# Designing a nanobody against the Stage 0 sporulation protein A homolog

The target is the Stage 0 sporulation protein A homolog from Eubacteriales.

Target sequence: MGLHIGICEDDLIHIKILKNHIEEVIKSKNLPFEIYEFKSGEELIKNYPKYLDILFLDIQMEGLTGMDTARRIREFDNNVEILFTTSLNEYVYEGYEVRAYRYLLKPLTYEVIERHLNECILNILEKSKNFLIINNKNKLIKIMLDDVLYMETEGRELVIHKITDVYKVKMSMRKLEKLLQGKKFFRCHNSFMVNLDKIECIDKNIVYINKDQIPVSKHRIQSLKKELTNILGAIIC

Starting nanobody, numbered sequentially: QVQLVESGGGLVQAEGSLRLSCLVSGDTFSRAWLGWYRQAPGKQREFVARITGSGSTRYADSVRGRFTISKDNSKKTLYLQMGSLQPEDTAVYYCRLIGSSSYWGQGTQVTVSS

Backbone model:
Amino acid sequence: MGLHIGICEDDLIHIKILKNHIEEVIKSKNLPFEIYEFKSGEELIKNYPKYLDILFLDIQMEGLTGMDTARRIREFDNNVEILFTTSLNEYVYEGYEVRAYRYLLKPLTYEVIERHLNECILNILEKSKNFLIINNKNKLIKIMLDDVLYMETEGRELVIHKITDVYKVKMSMRKLEKLLQGKKFFRCHNSFMVNLDKIECIDKNIVYINKDQIPVSKHRIQSLKKELTNILGAIIC
Amino acid sequence: QVQLVESGGGLVQAEGSLRLSCLVSGDTFSRAWLGWYRQAPGKQREFVARITGSGSTRYADSVRGRFTISKDNSKKTLYLQMGSLQPEDTAVYYCRLIGSSSYWGQGTQVTVSS
């Protein structure tokens, strides 16, 4: 599997410099990769690659700005890691709105690109290990954790709720909790495990995920709120 | 204190029908997840069906198509309509409420004769 890296910048000299830095960093890691170049936000949106892992996006472009471009991307791609590039530092706060990975001030030296790209690649590699393999009706199924909404108990089985599908697996909630230790999941009830990234709001002892209202046990509600605050700077409804 | 009281159990012939009810005291009924479980003699308690606060249902494979879970929020009552009953459905049936605290009923006996 190779890395798919985009550069969106209206200055062709800056594109070439950045491309050279990226290639030098990735060649040192012996990873397959492809680089896609775009001269405007409009061009990037129109010709958006099927696979894109990392995007270097200049904020200051004529026409569609980098920030507006990122907002449009997030309407259909919530996974790409966006590194904004700019000569202006006043846009740092807006980067959180679109879940930017980094906000890089020009000039983009090799050392700056090396450090941030290495960290981004490591994060992507750790993220790609975020799956479960389950045995469902004599088939092994790989379930990406980012696609999971929550799990519920059903007797001695667990029901894994994804956005469009559900899967049953013979496994205890205790075993699942150990397997997901260190991931963004929280056992909010003896009967429920929720994906912290999928919580829409909490109202008293109820977590809202998609269209479901999931109970939180009395003794776990404060721990849940602490975990959300640590991870997301929680928005409580 | 929340209490759950099941009723509607009894003796019925194979292929017959029964309707179980579970009256819930307390004010957590409408948003809680509610379910039916059963325990046959010498066996472990097993899942039968559950209904969420929003009305979404799930059933054990052994009862799908034969049993229907439903609820009446105004009466604070959970129901299990059991059809096409077989002797293997013989068990004590328990109502369960899953909320911030979780509760079990005392159970009601269902016996299906051949």
């Amino acid at each position: 599997m190779g890395l798919h890296i985009g550069i969106c910048e209206d200055d062709l000299i800056h594109i070439k410099i950045l491309k050279n830095h990226i290639e030098e960093v990735i060649k040192s890691k012996n990873l397959p990769f492809e680089i896609y170049e775009f001269k405007s936000g409009e061009e990037l949106i129109k010709n958006y690659p099927k696979y894109l892992d990392i995007l270097f996006l200049d904020i200051q472009m004529e026409g569609l700005t980098g920030m507006d471009t990122a907002r449009r991307i997030r309407e259909f791609d919530n996974n790409v890691e966006i590194l904004f590039t700019t000569s202006l530092n006043e846009y740092v706060y807006e980067g959180y709105e679109v879940r930017a990975y980094r906000y890089l001030l020009k000039p983009l030296t090799y050392e700056v690109i090396e450090r941030h790209l290495n960290e981004c690649i490591l994060n992507i590699l750790e993220k790609s290990k975020n799956f479960l393999i389950i045995n469902n009706k004599n088939k092994l199924i790989k379930i990406m954790l980012d696609d999971v909404l929550y799990m519920e108990t059903e007797g001695r089985e667990l029901v894994i709720h994804k956005i469009t599908d559900v899967y049953k697996v013979k496994m205890s909630m205790r075993k699942l909790e150990k397997l997901l230790q260190g991931k963004k999941f929280f056992r909010c009830h003896n009967s429920f495990m929720v994906n912290l990234d999928k919580i829409e709001c909490i109202d008293k002892n109820i977590v809202y995920i998609n269209k479901d209202q999931i109970p939180v046990s009395k003794h776990r509600i404060q721990s849940l709120k602490k975990e959300l605050t640590n991870i997301l700077g929680a928005i409580i409804c | 204190q929340v209490q759950l009281v099941e009723s509607g159990g009894g003796l019925v012939q194979a292929e017959g029908s029964l309707r179980l009810s579970c009256l819930v005291s307390g004010d957590t009924f409408s948003r809680a997840w509610l379910g039916w479980y059963r325990q046959a003699p010498g066996k472990q308690r097993e899942f039968v069906a559950r209904i969420t606060g929003s009305g979404s249902t799930r059933y054990a494979d052994s009862v799908r198509g034969r049993f229907t879970i439903s609820k009446d929020n105004s009466k604070k009552t959970l129901y299990l309509q059991m059809g096409s009953l077989q002797p293997e459905d013989t068990a004590v049936y328990y109502c369960r409420l899953i909320g911030s605290s979780s509760y079990w009923g005392q159970g009601t006996q269902v016996t299906v004769s051949s």

All structures here are models, and all effects on binding are predicted from them rather than measured.

## Round 1: I98->K/S100->A

The calculation strongly disfavors I98->K/S100->A in CDR3. In the baseline, I98 rests against target H189, while S100 touches target N205 and K218 and forms a main-chain hydrogen bond with the latter. The variant has no reliable pose, so its contacts cannot be read. Added positive charge may be unwelcome near K218.

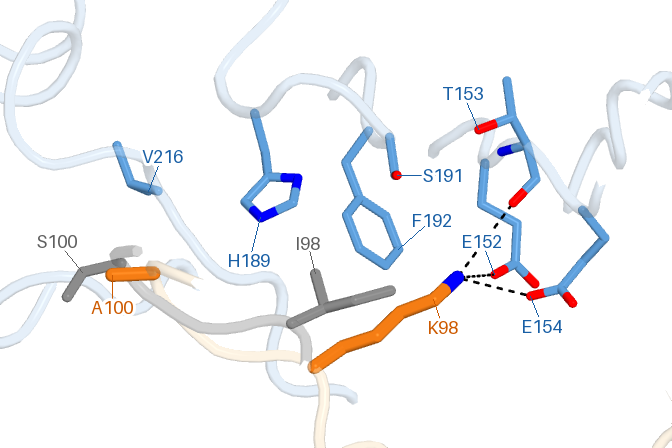
I98->K/S100->A near target H189, S191 and F192, with old side chains gray, new ones orange and target residues blue. Only one of the repeated predictions is pictured each time, with dashes for its possible hydrogen bonds; the text follows the consensus of the predictions, so the two can differ.

## Round 2: W33->T/I98->L

W33->T/I98->L is strongly disfavored, and the model cannot place the nanobody with confidence. W33, in CDR1, normally lies against target Y150, E152, F192 and P215 and hydrogen-bonds to the Q213 backbone. Threonine is probably too small to cover that surface, though the leucine at 98 could also contribute.

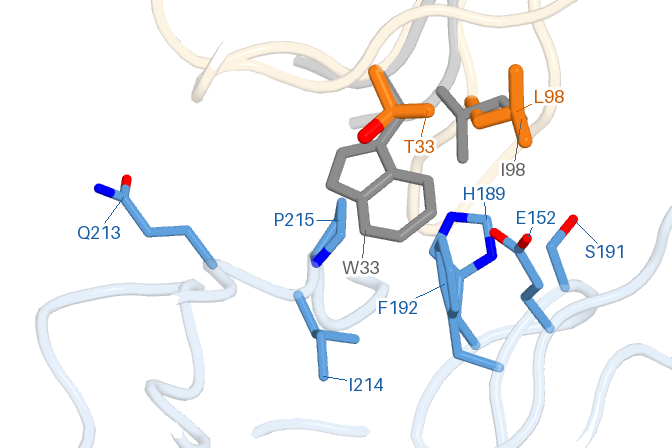
W33->T/I98->L overlaid on the baseline pose, near target H189, F192 and P215.

## Round 3: W33->M/R58->Y

With W33->M/R58->Y, the calculation disfavors the variant and the pose shifts. M33 keeps only target Y150 and F192. In CDR2, R58's salt bridges to target E152 and E154 give way to a tyrosine that hydrogen-bonds to E152 and touches V159 and H161. Binder R31 finds new partners, including target E200, while Q44 loses target R156. The new contacts apparently do not replace the old.

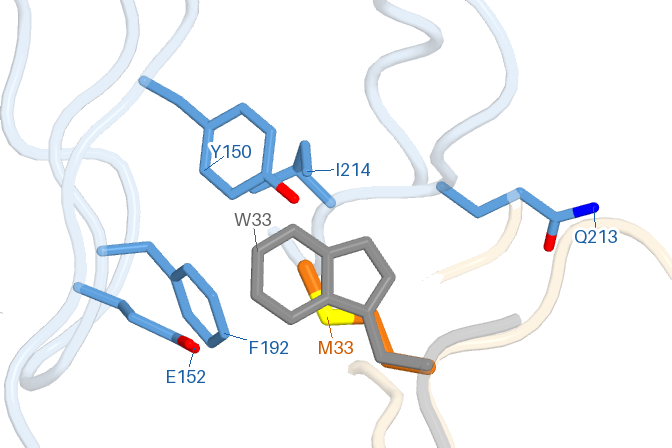
W33->M near target Y150, E152 and F192, with the baseline binder overlaid on the new pose.

## Round 4: R31->D/S100->G

R31->D/S100->G is heavily disfavored and yields no dependable complex. The pair reverses the charge of CDR1's R31, which contacts target I206 and hydrogen-bonds to Y208, and removes the serine side chain beside target N205. Either could be responsible.

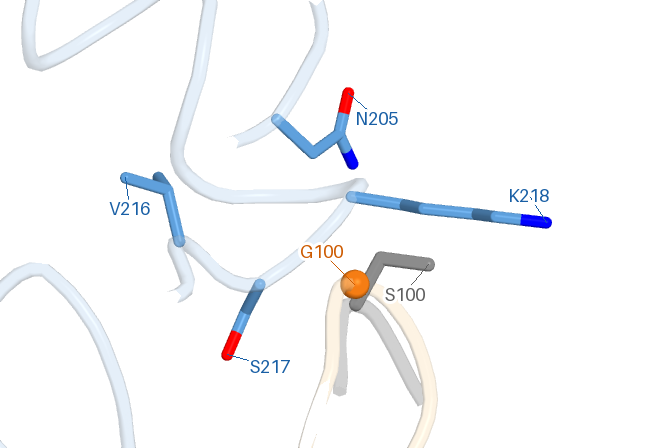
S100->G beside target N205 and K218.

## Round 5: Y59->L/S100->Y

The calculation disfavors Y59->L/S100->Y. Y100 reproduces the serine's contacts with target N205 and K218, main-chain bond included. In CDR2, Y59 only grazes target E154, and L59 makes no consistent contact. Such small differences do not explain the result.

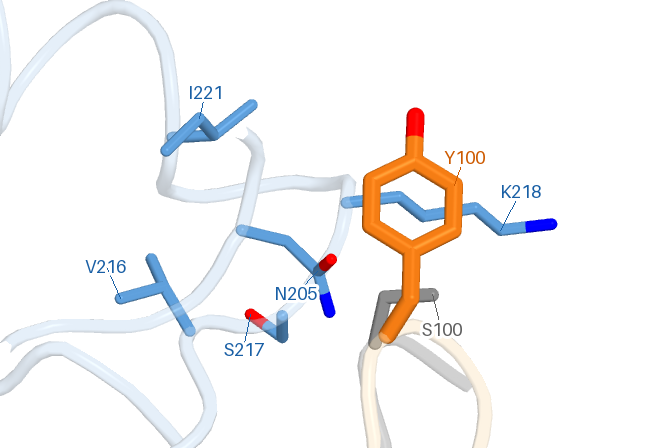
S100->Y beside target N205, K218 and I221.

## Round 6: Y59->F/S102->G

Y59->F/S102->G comes out strongly disfavored, with no settled pose. Y59 and CDR3's S102 merely brush target E154 and H189, respectively, so the contacts offer little explanation. These residues may instead support the nanobody's own shape.

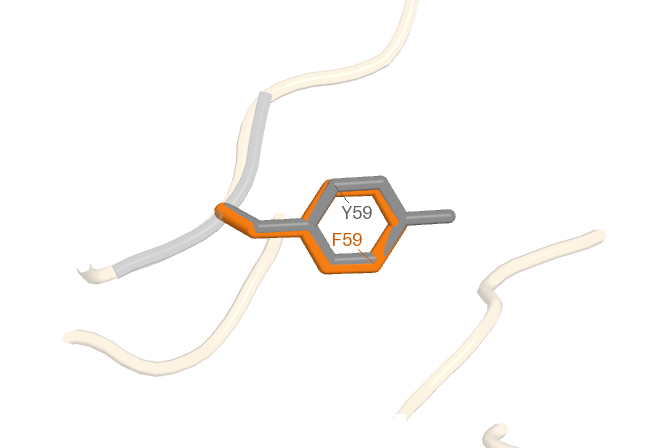
Y59->F overlaid on the baseline pose, with no target residue close enough to draw.

## Round 7: S100->D/S101->D

S100->D/S101->D is favored by the calculation and becomes the baseline. D100 keeps the main-chain bond to target K218 but gives up the serine's packing. Position 101 trades a glancing contact with K218 for one with target H189, and binder R96 gains a hydrogen bond to target S191. Negative charge plausibly suits the surroundings of K218, although neither aspartate forms a salt bridge.

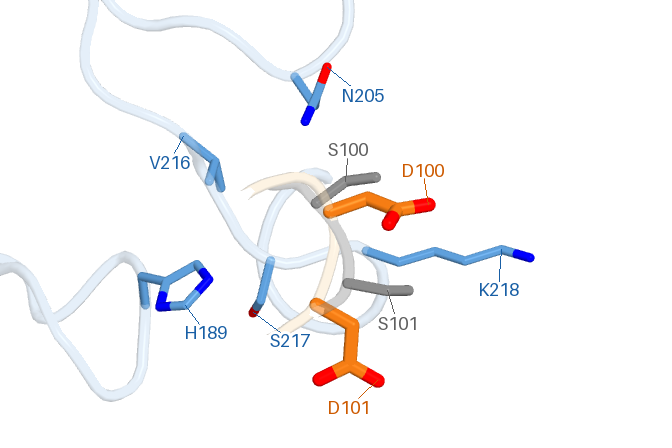
S100->D/S101->D near target H189, N205 and K218.

## Round 8: R50->H/D100->A

The calculation strongly disfavors R50->H/D100->A, and no convincing pose emerges. R50, in CDR2, forms a salt bridge with target E152 that a shorter, mostly neutral histidine is unlikely to preserve. Alanine also removes a negative charge near target K218, so the causes cannot be separated.

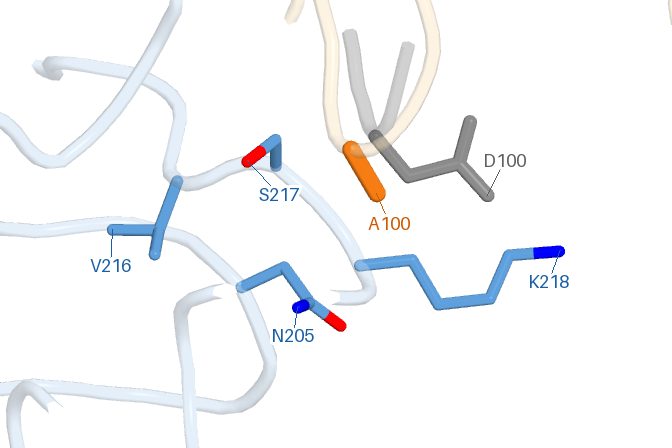
D100->A beside target N205 and K218.

## Round 9: R58->N/S102->A

R58->N/S102->A is strongly disfavored too, leaving the binder's placement uncertain. Asparagine lacks the reach and charge with which R58 engages target E152 and E154. That seems a likelier cause than losing S102's light touch on target H189, although S102 also changed in round 6.

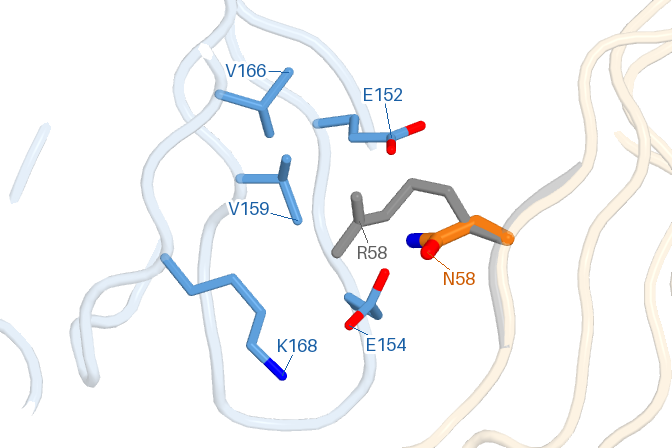
R58->N overlaid on the baseline pose, near target E152, E154 and K168.

## Round 10: G99->D/D100->E

The calculation favors G99->D/D100->E, which becomes the baseline. D99 retains the glycine's backbone hydrogen bond to target H189. The longer E100 lies against target N205 and K218 but loses the main-chain bond. Elsewhere, binder R31 loses its salt bridge to target D203 and hydrogen bond to Y208, and binder R96 releases target S191. The extra charge and renewed packing may outweigh these losses.

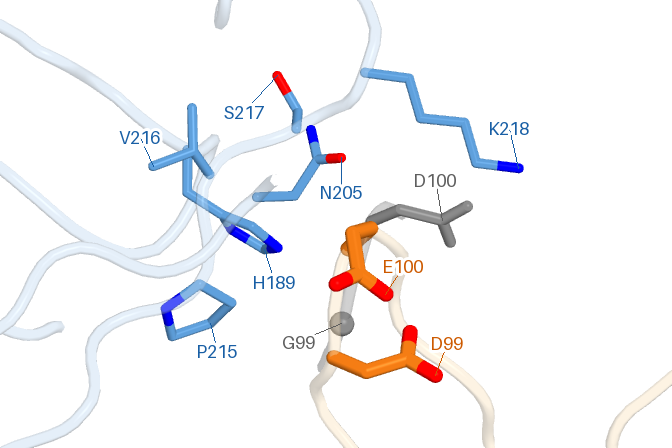
G99->D/D100->E near target H189, N205 and K218.

## Round 11: R50->Y/D101->S

R50->Y/D101->S is sharply disfavored, with no trustworthy pose. Tyrosine cannot supply R50's salt bridge to target E152, and serine removes an acidic group from the edge of target H189. Since the starting design docks with S101, suspicion falls mainly on losing the arginine.

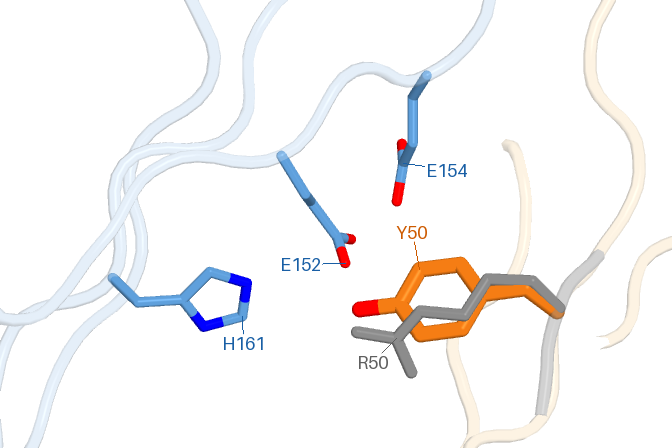
R50->Y overlaid on the baseline pose, near target E152, E154 and H161.

## Round 12: W33->F/E100->G

For W33->F/E100->G, the calculation is strongly unfavorable and gives no clear docking. Phenylalanine is aromatic but smaller than tryptophan, and lacks the ring NH that probably bonds to the target's Q213 backbone. Glycine meanwhile removes the side chain resting on target N205 and K218. Both losses may matter.

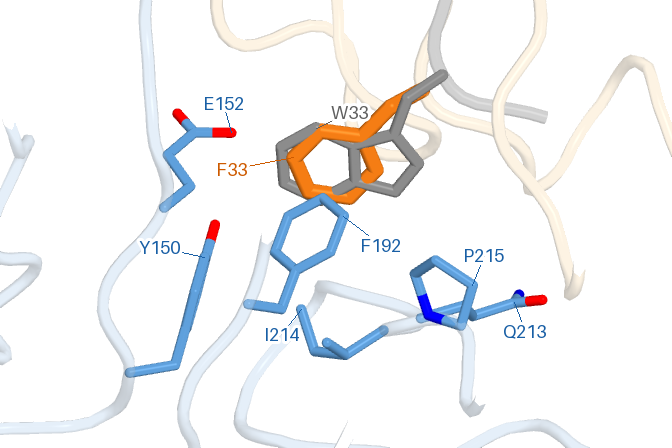
W33->F near target Y150, F192 and Q213.

## Round 13: R58->K/D99->R

R58->K/D99->R is strongly disfavored, and the pose is again unresolved. Lysine keeps the charge but may not span target E152 and E154 as arginine's broad guanidinium group does. R99, in turn, reverses a charge beside target H189, in the loop that meets K218.

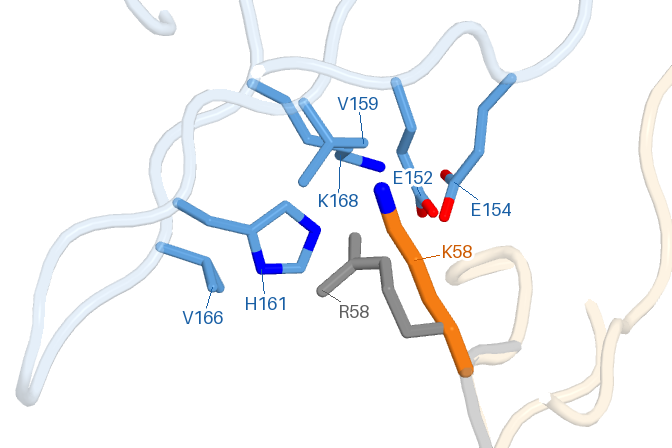
R58->K overlaid on the baseline pose, near target E152, E154 and V159.

## Round 14: D99->G/E100->G

The calculation disfavors D99->G/E100->G, so the baseline stands. The glycines make backbone hydrogen bonds to target H189 and K218, binder D101 settles against K218, and binder R31 recovers target D203 and Y208. Those gains apparently do not offset the lost acidic side chains, or perhaps the added flexibility. Because G100 permits a pose here, the accompanying changes probably contributed in rounds 4 and 12.

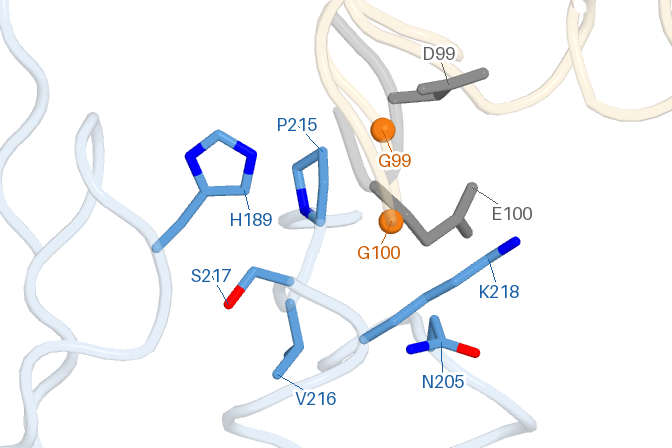
D99->G/E100->G near target H189, N205 and K218.

## What the target asks of a binder

The best design is the round 10 baseline, which differs from the start by G99->D/S100->E/S101->D. The calculation strongly favors it over the starting nanobody and models its interface confidently.

Final sequence: QVQLVESGGGLVQAEGSLRLSCLVSGDTFSRAWLGWYRQAPGKQREFVARITGSGSTRYADSVRGRFTISKDNSKKTLYLQMGSLQPEDTAVYYCRLIDEDSYWGQGTQVTVSS

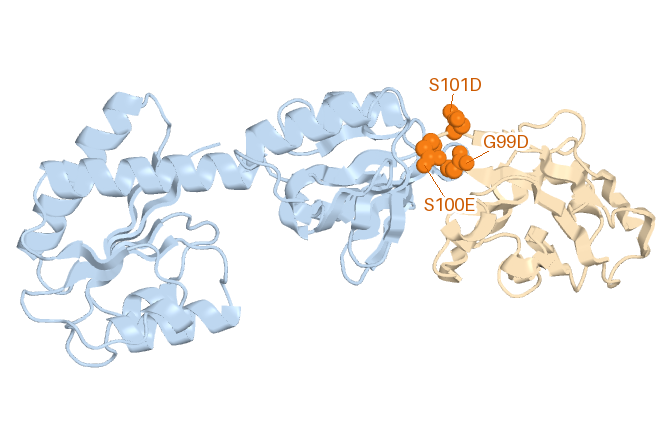
The final complex, with the target pale blue, the binder pale orange and the changed side chains as orange spheres.

The predictions favor tryptophan at binder position 33, covering target Y150, E152 and F192 and bonding to the Q213 backbone. They favor arginines at 50 and 58, with both pairing with target E152 and R58 also reaching E154. Around this core, binder R31 touches target I206, and framework residues Q44, F47 and D61 engage target R156, E154 and K168, respectively.

In CDR3, the predictions favor acidic side chains at 99 through 101, near target H189, N205 and K218. Overall charge there may matter more than any particular hydrogen bond.

The calculation argues against shrinking W33, replacing either CDR2 arginine, adding positive charge to CDR3 or stripping its acidic side chains. Even lightly contacting Y59 and S102 cannot be assumed free to vary. Every round pairs its changes, so these preferences for individual positions remain inferences.